The target is an ester cyclase from Haloarculaceae.

Target sequence: MPEVTAEVENLIRDYERLWNEGNYAEIPTLAADSFVLHDPGYPETVRGRDAFETYLRELREGFPDFHVEIEDMATSGGTVMAKWTMTGTHEGEFAEIPPTGNSVELEGMDTVEIADGTVQEHRIYYDSRALFEQVGLTDE

Starting binder sequence: SLEEIVDKYADLLENAIKDEEEFEKLVEKLHDFIVKKYGVEDEDKLYKLIKEKMEERRKERNQ

Predicted starting complex, target first:
Amino acid sequence: MPEVTAEVENLIRDYERLWNEGNYAEIPTLAADSFVLHDPGYPETVRGRDAFETYLRELREGFPDFHVEIEDMATSGGTVMAKWTMTGTHEGEFAEIPPTGNSVELEGMDTVEIADGTVQEHRIYYDSRALFEQVGLTDE
Amino acid sequence: SLEEIVDKYADLLENAIKDEEEFEKLVEKLHDFIVKKYGVEDEDKLYKLIKEKMEERRKERNQ
Repeated sequence: MPEVTAEVENLIRDYERLWNEGNYAEIPTLAADSFVLHDPGYPETVRGRDAFETYLRELREGFPDFHVEIEDMATSGGTVMAKWTMTGTHEGEFAEIPPTGNSVELEGMDTVEIADGTVQEHRIYYDSRALFEQVGLTDE
Repeated sequence: SLEEIVDKYADLLENAIKDEEEFEKLVEKLHDFIVKKYGVEDEDKLYKLIKEKMEERRKERNQ
């Protein structure tokens, strides 16, 4: 039962590529119609495929060189958990923060719930205060 | 060591936990992750350690 299939591994590889390459036309084959994403650095929960595409476009507008590296990954049942490092340069507006020109490097984890050959829910875990500090936003 | 492994991942998750229901699910997911990644002989000890380490961090953040 907790066995991971090659199909799950292929889905996760293609899903990671979506984030790194911005091939938005692949979203319907990778994300469920009811897809939900939680990013602590983004003002709202992302619900559905259209909102997901908007989110990814905003991310790449804010960080045109956005790159995420998956360093550790394991799966159990339909759940994937991973440790990642993200890098980018803040060259555009993201999450209502105007560009600062600062480079960022973040570490975090995420969980991805998979069913019916698509990603159903994605939760991202990182210290959003570290992101804001690196882009130069101070918290009063 | 097992404690070092748990501390590493618990640190990454410390500031993201906001919901008590999601906290319990995250403890279980991290347990499965560490078992699968590192191959742990005593899974009950690992579970207790994960729960202890993450609860300490959640309480400090919430206070």

All structures and binding effects described here are computed, not measured.

What does K8E/F33W do to the starting binder, the first baseline? K8, on helix 1, has no steady target contact, while F33, on helix 2, rests on the target's strand residues D72, M73, A74, M81 and M109.

Predicted binding is much weaker, and the candidate has no reliable placement on the target. Tryptophan may be too large for the phenylalanine site, although the charge reversal at position 8 could also contribute.

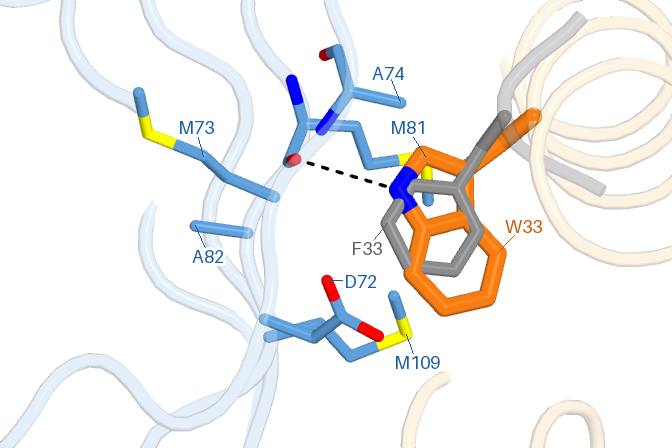
F33W is shown by target D72, M81 and M109, with the old side chain gray, the new one orange and target residues blue. In every panel, a dashed line is a polar contact in that particular model; the discussion ignores those that don't recur across predictions.

How does the binder respond to L13M/L26M? L13, on helix 1, touches target M109 and Y125, and L26 meets the same tyrosine from helix 2.

Predicted binding is weaker. Both methionines keep those partners, and M13 adds target M81, so the contacts do not explain the decline. Methionine's greater flexibility may make it costlier to hold in place.

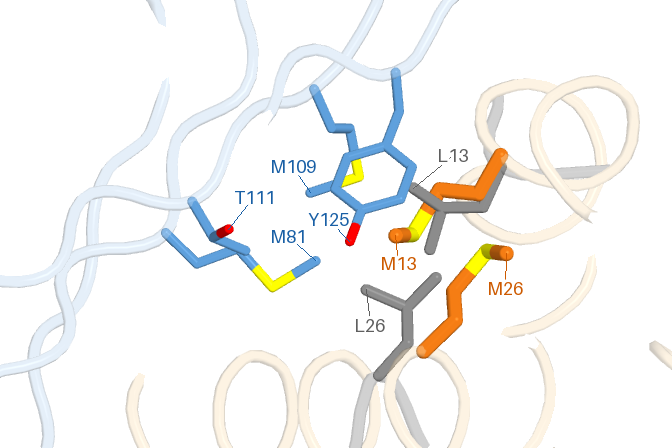
L13M/L26M is shown with target M81, M109, T111 and Y125.

What follows from L13A/E22K/K37A? L13 lies against target M109 and Y125, while on helix 2, E22 forms a salt bridge with target R123 and K37 forms one with target D72.

The candidate is predicted to bind far more weakly, and no dependable complex emerges. Shrinking a hydrophobic side chain and removing two charge pairings could each be costly, but their effects cannot be separated here.

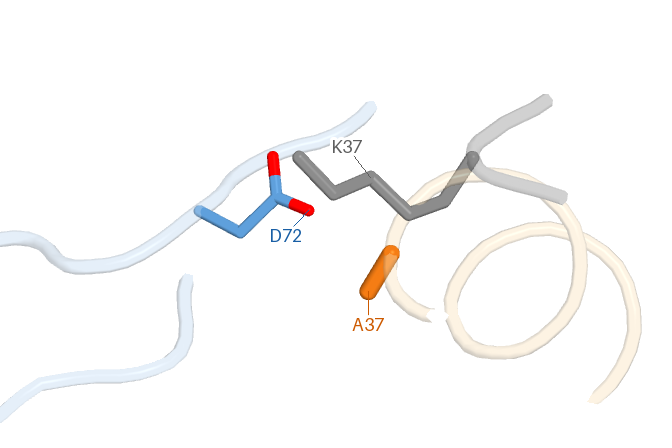
K37A is shown beside target D72.

How does L12E/A16N, on helix 1, compare with the baseline? L12 contacts target K83, E107 and M109, and A16 touches target Y125.

Predicted binding weakens. E12 gains a salt bridge with target K83 but also sits near the negative target E107, where repulsion may offset the gain. N16 finds no steady partner, and the binder loses hydrogen bonds to target D127 and S76.

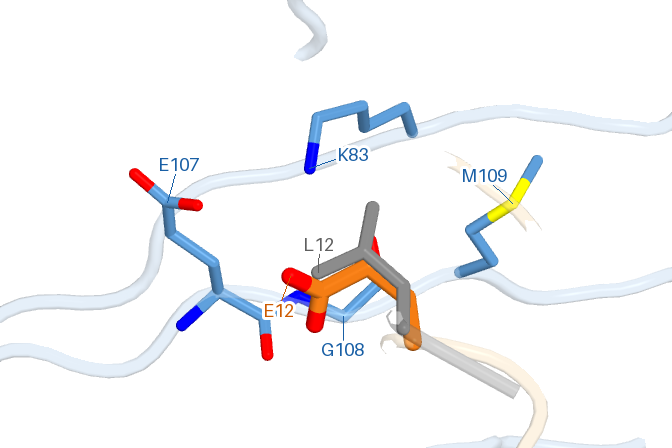
L12E is shown among target K83, E107, G108 and M109.

What happens with A16N/K29L? A16 rests against target Y125, while K29, on helix 2, touches target T79 and T111 and forms a salt bridge with target E113.

Predicted binding is stronger, and this candidate becomes the baseline. N16 touches target P40 and Y125, L29 lies against target S76, T79 and M81, and the binder's K25 takes over the salt bridge. Leucine probably adds hydrophobic packing without sacrificing that charge pairing, though neither change is tested alone.

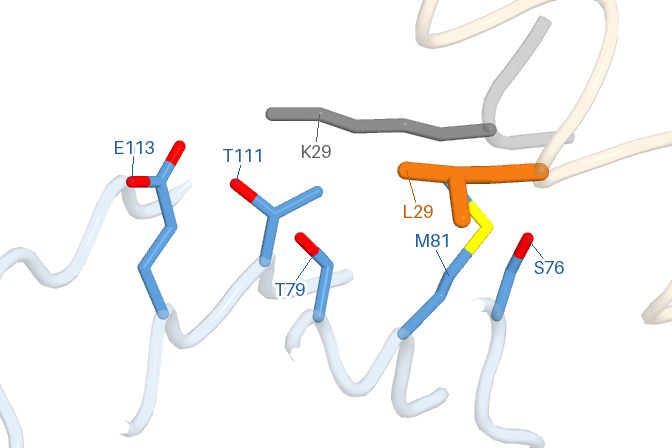
K29L is shown with target S76, T79, M81, T111 and E113.

What is the effect of N15D/K25L/F33L? N15, on helix 1, only grazes target D127 and R129. K25, on helix 2, hydrogen bonds to target T79 and pairs with target E113. F33 is surrounded by target D72, M73, M81, A82, K83 and M109.

The result is much weaker predicted binding, with the binder shifted on the target. D15 has no steady contact, L25 meets target Y125, and L33 keeps only target D72. Losing both the aromatic ring's packing and the salt bridge plausibly lets the binder slide.

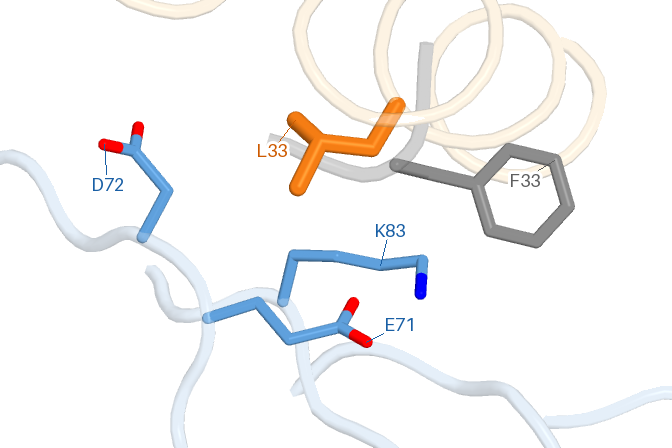
F33L is shown near target E71, D72 and K83, with the old binder laid onto the new pose.

Where does E22R/K37Y lead? In the baseline, E22 touches target R123 and hydrogen bonds to target Y125, while K37 pairs with target D72.

Predicted binding is far weaker, and the binder's position becomes uncertain. Arginine would bring positive charge toward target R123, and tyrosine cannot form a salt bridge, so poorer charge matching is a likely cause.

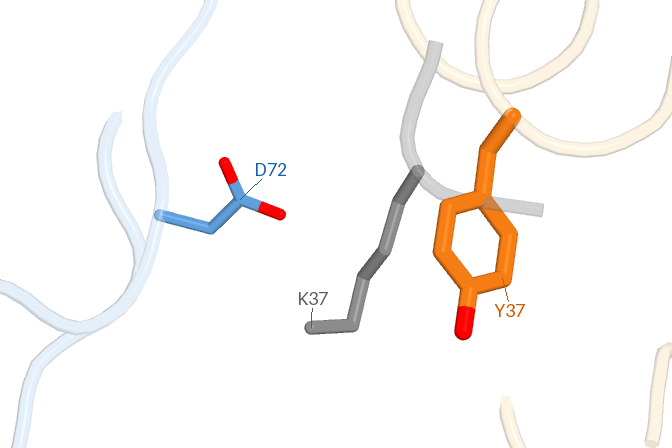
K37Y is shown by target D72, with the candidate laid onto the baseline's pose.

What does L29Q/F33M do on helix 2? L29 touches target S76, T79 and M81, and F33 occupies the adjoining site around target M81 and M109.

It makes predicted binding much weaker, leaving no trustworthy arrangement of the two proteins. Glutamine is more polar than leucine, and methionine lacks a flat ring, so together they probably cover the target's methionines poorly.

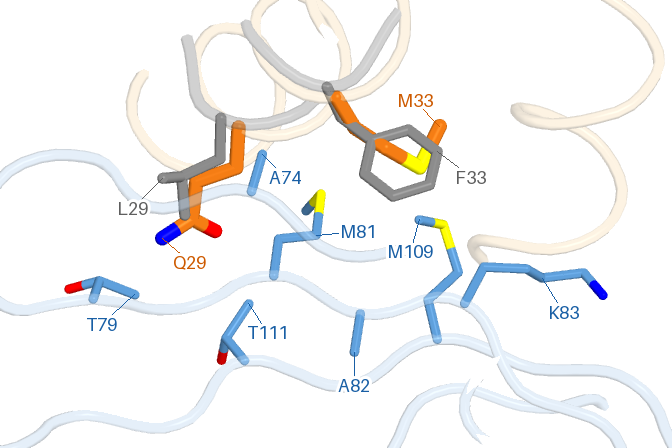
L29Q/F33M is overlaid on the baseline's pose near target T79, M81, K83 and M109.

How does N16W/K36W fare? N16 touches target P40 and Y125, while K36, on helix 2, contacts target A74 and hydrogen bonds to the backbone of target T75.

Binding is predicted to be far weaker, and the candidate cannot be placed with confidence. One or both of the bulky tryptophans may crowd the interface.

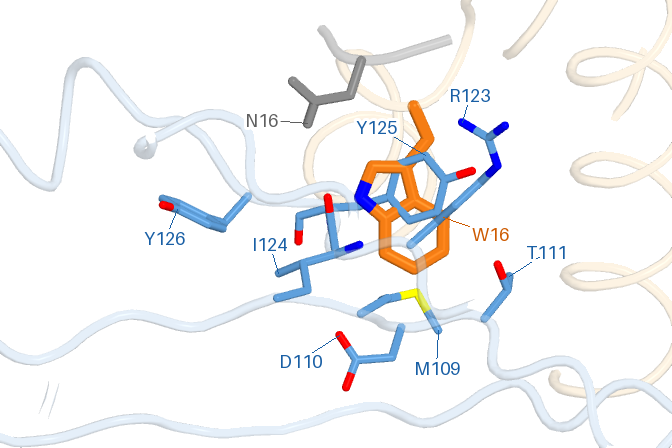
N16W is overlaid on the baseline's pose near target M109, R123, Y125 and Y126.

What comes of L13Y/K36F? L13 sits against target M81, M109 and Y125, and K36 meets target A74 and the backbone of target T75.

Much weaker predicted binding follows, with no settled binding geometry. Tyrosine may be too large and polar for the site between the target's methionines, and phenylalanine cannot supply lysine's hydrogen bond. Either change could be responsible.

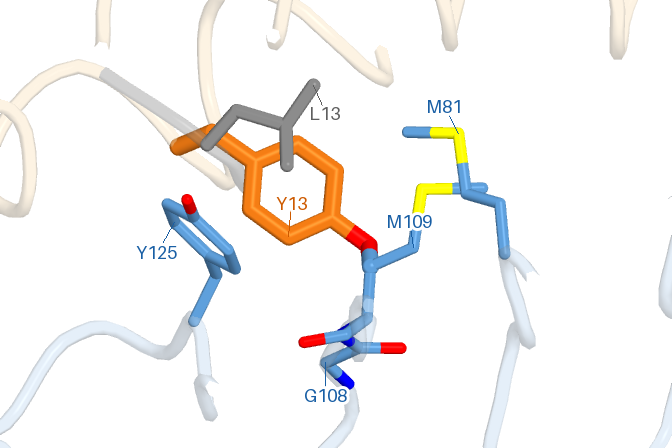
L13Y is shown with target M81, G108, M109 and Y125.

What should be expected from Y9M/L30P? Y9, on helix 1, touches target K83 and M109, and L30, on helix 2, touches target M81.

Predicted binding weakens sharply, and the modelled complex is unreliable. Proline lacks the backbone hydrogen that a helix uses for bonding, so it probably distorts helix 2. Losing the ring at position 9 may add to the cost.

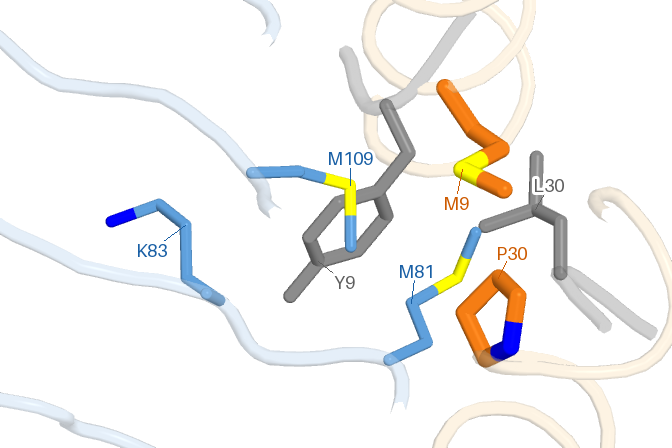
Y9M/L30P is overlaid on the baseline's pose beside target M81, K83 and M109.

How does L13F/E22D/L29K affect the interface? L13 contacts target M81, M109 and Y125, E22 reaches target R123 and Y125, and L29 rests on target S76, T79 and M81.

The candidate has far weaker predicted binding and no clear docking position. Phenylalanine may overfill its site, the shorter aspartate may miss the hydrogen bond to target Y125, and lysine would give up leucine's hydrophobic packing.

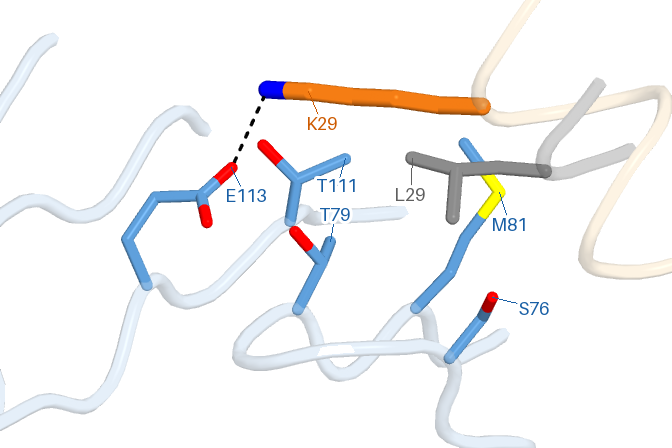
L29K is shown among target S76, T79, M81, T111 and E113.

What does K8Y/H31K bring? K8 only brushes target E107, and H31, on helix 2, has no steady target contact.

Binding is predicted to be stronger, so both changes enter the baseline. Y8 lies against target K83 and hydrogen bonds to target E107, while K31 has no steady partner. The binder's D32 also regains its hydrogen bond to target S76, although Y9 loses touch with target K83. Tyrosine's ring and hydroxyl seem the likelier source of the gain, but an indirect effect of H31K remains possible.

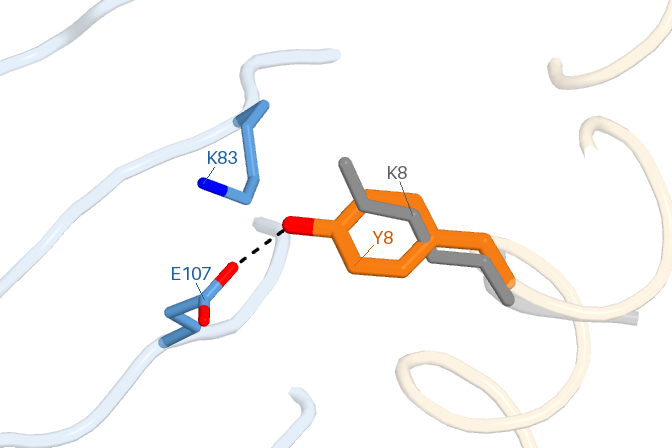
K8Y is shown beside target K83 and E107.

What is the result of E28K/K36A on helix 2? E28 has no steady target contact, while K36 touches target A74 and now hydrogen bonds to the backbone of target M73.

Predicted binding is about the same, and the baseline stays. K28 finds no steady partner, and A36 only skims target M1, P2 and A74. The lost hydrogen bond apparently contributes little, perhaps because water can replace it.

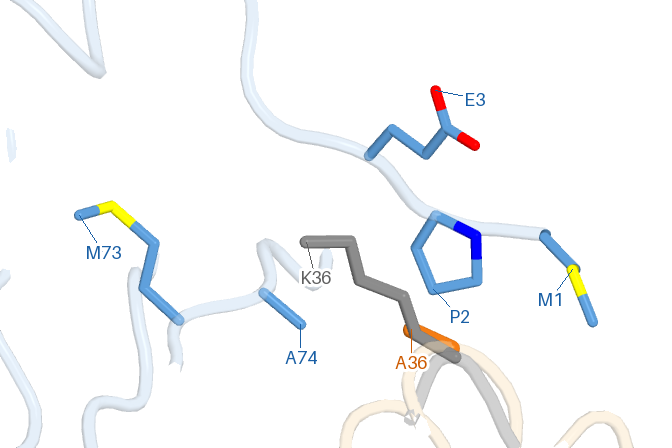
K36A is shown with target M1, P2, M73 and A74.

How does the binder take L13Y/K37Y? L13 still lies against target M81, M109 and Y125, and K37 still pairs with target D72.

Its predicted binding is much weaker, without a credible bound position. Each change has already appeared in a much poorer candidate, which fits crowding at position 13 and a lost salt bridge at 37, without isolating either.

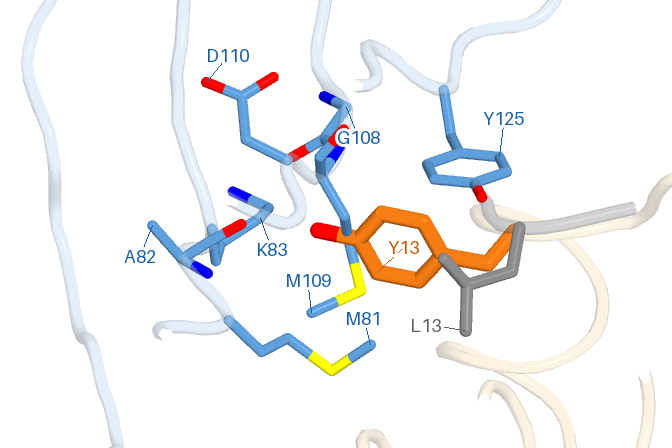
L13Y is overlaid on the baseline's pose near target M81, K83, M109 and Y125.

What about K25F/K37Y? K25 touches target T79 and forms a salt bridge with target E113, as K37 does with target D72.

Predicted binding is far weaker. F25 still touches target T79 and Y37 still touches target D72, but both salt bridges are gone, and F33 loses contact with target A82. Aromatic contact seems a poor substitute for positive charge near these acidic residues.

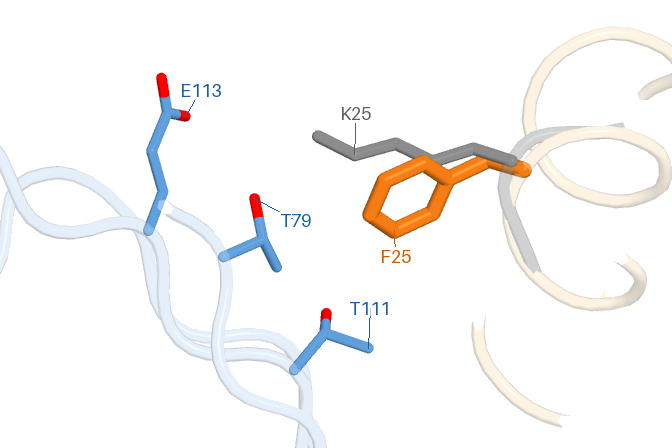
K25F is shown beside target T79, T111 and E113.

Which way does N15D/L29K move the prediction? N15 now touches target D127 and hydrogen bonds to the backbone of target Y126, while L29 contacts target T79, M81 and T111.

Predicted binding becomes much weaker. D15 sits close to the like charge of target D127. K29 keeps target T79 and pairs with target E113, but the binder's K25 loses that same pairing. The likely costs are repulsion and lost packing, with no net salt bridge gained.

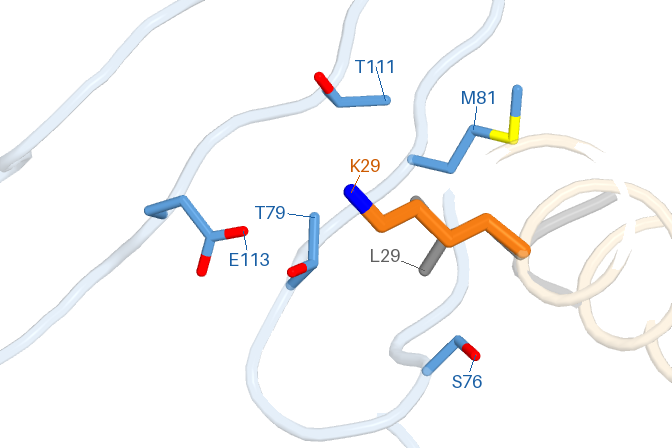
L29K is shown with target T79, M81, T111 and E113.

How does N15K/L26I/M54F compare? N15 meets the target's loop at Y126 and D127, L26 touches target Y125, and M54, on helix 3, has no steady target contact.

Predicted binding is stronger, and the candidate becomes the baseline. K15 forms a salt bridge with target D127, and I26 reaches target M81 as well as Y125. Both plausibly help, through charge pairing and closer packing. F54 has no steady target contact, so any contribution from it is probably indirect.

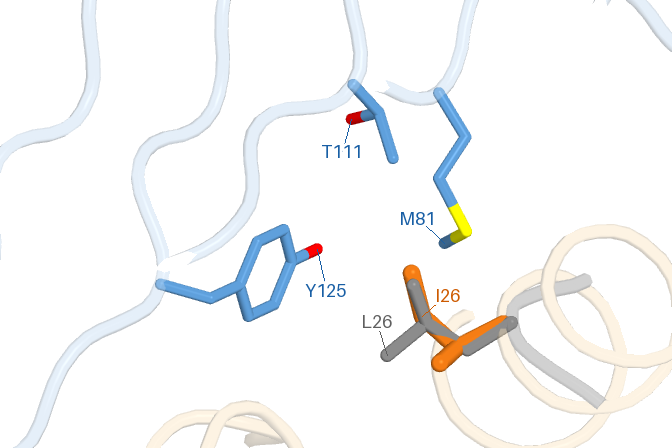
L26I is shown with target M81, T111 and Y125.

What does E28K/K36A do on this baseline? E28 again has no steady partner, and K36 contacts target A74 and hydrogen bonds to the backbone of target M73.

Predicted binding is essentially unchanged, and the changes are not kept. A36 touches target P2 and K28 makes no steady contact, again suggesting that the lysine at 36 is dispensable.

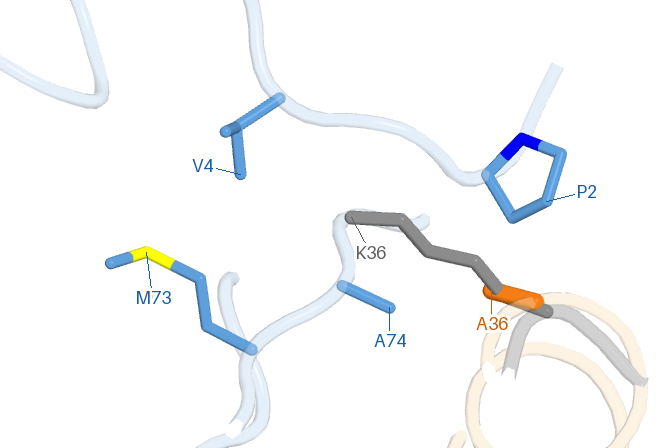
K36A is shown near target P2, V4, M73 and A74.

The best design overall carries K8Y/N15K/A16N/L26I/K29L/H31K/M54F. Its predicted binding is much stronger than the starting binder's, and its interface is modelled with confidence.

Final binder sequence: SLEEIVDYYADLLEKNIKDEEEFEKIVELLKDFIVKKYGVEDEDKLYKLIKEKFEERRKERNQ

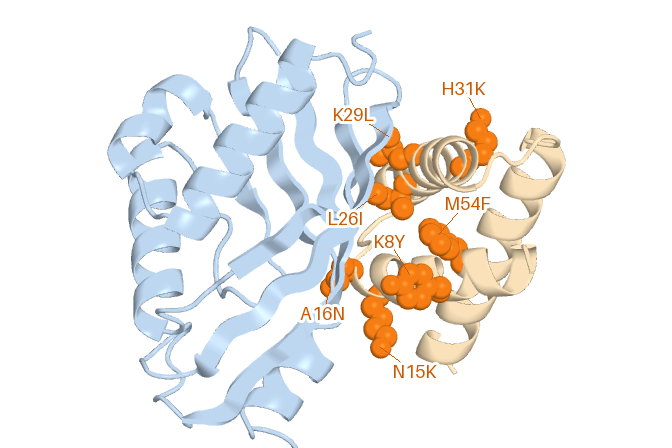
The final complex shows the target in pale blue and the binder in pale orange, with side chains that differ from the start as orange spheres.

The predictions favor a binder whose first two helices cover the target's strands around M81, M109 and Y125 with closely fitting hydrophobic side chains. On the binder, F33 and L13 sit at the centre, supported by Y9, L12, I26, L29 and L30. Because changes always come in groups, the preference at each position is an inference.

Around that centre, the predictions favor matched polar groups: lysine at 15 for target D127, lysine at 37 for target D72, and probably lysine at 25 near target E113. Tyrosine at 8 suits target K83 and E107, asparagine at 16 reaches the backbone of target Y126, and the binder's E22 and D32 hydrogen bond to target Y125 and S76, respectively. Positions 28 and 36 tolerate lysine and alanine.

The predictions disfavor candidates that replace the binder's F33 or L13, put a polar side chain at 29, or place acids at 12 or 15 beside the target's acids. They also argue against positive charge at 22, loss of the lysines at 25 and 37, tryptophan at 16, aromatic rings at 36, and proline within helix 2.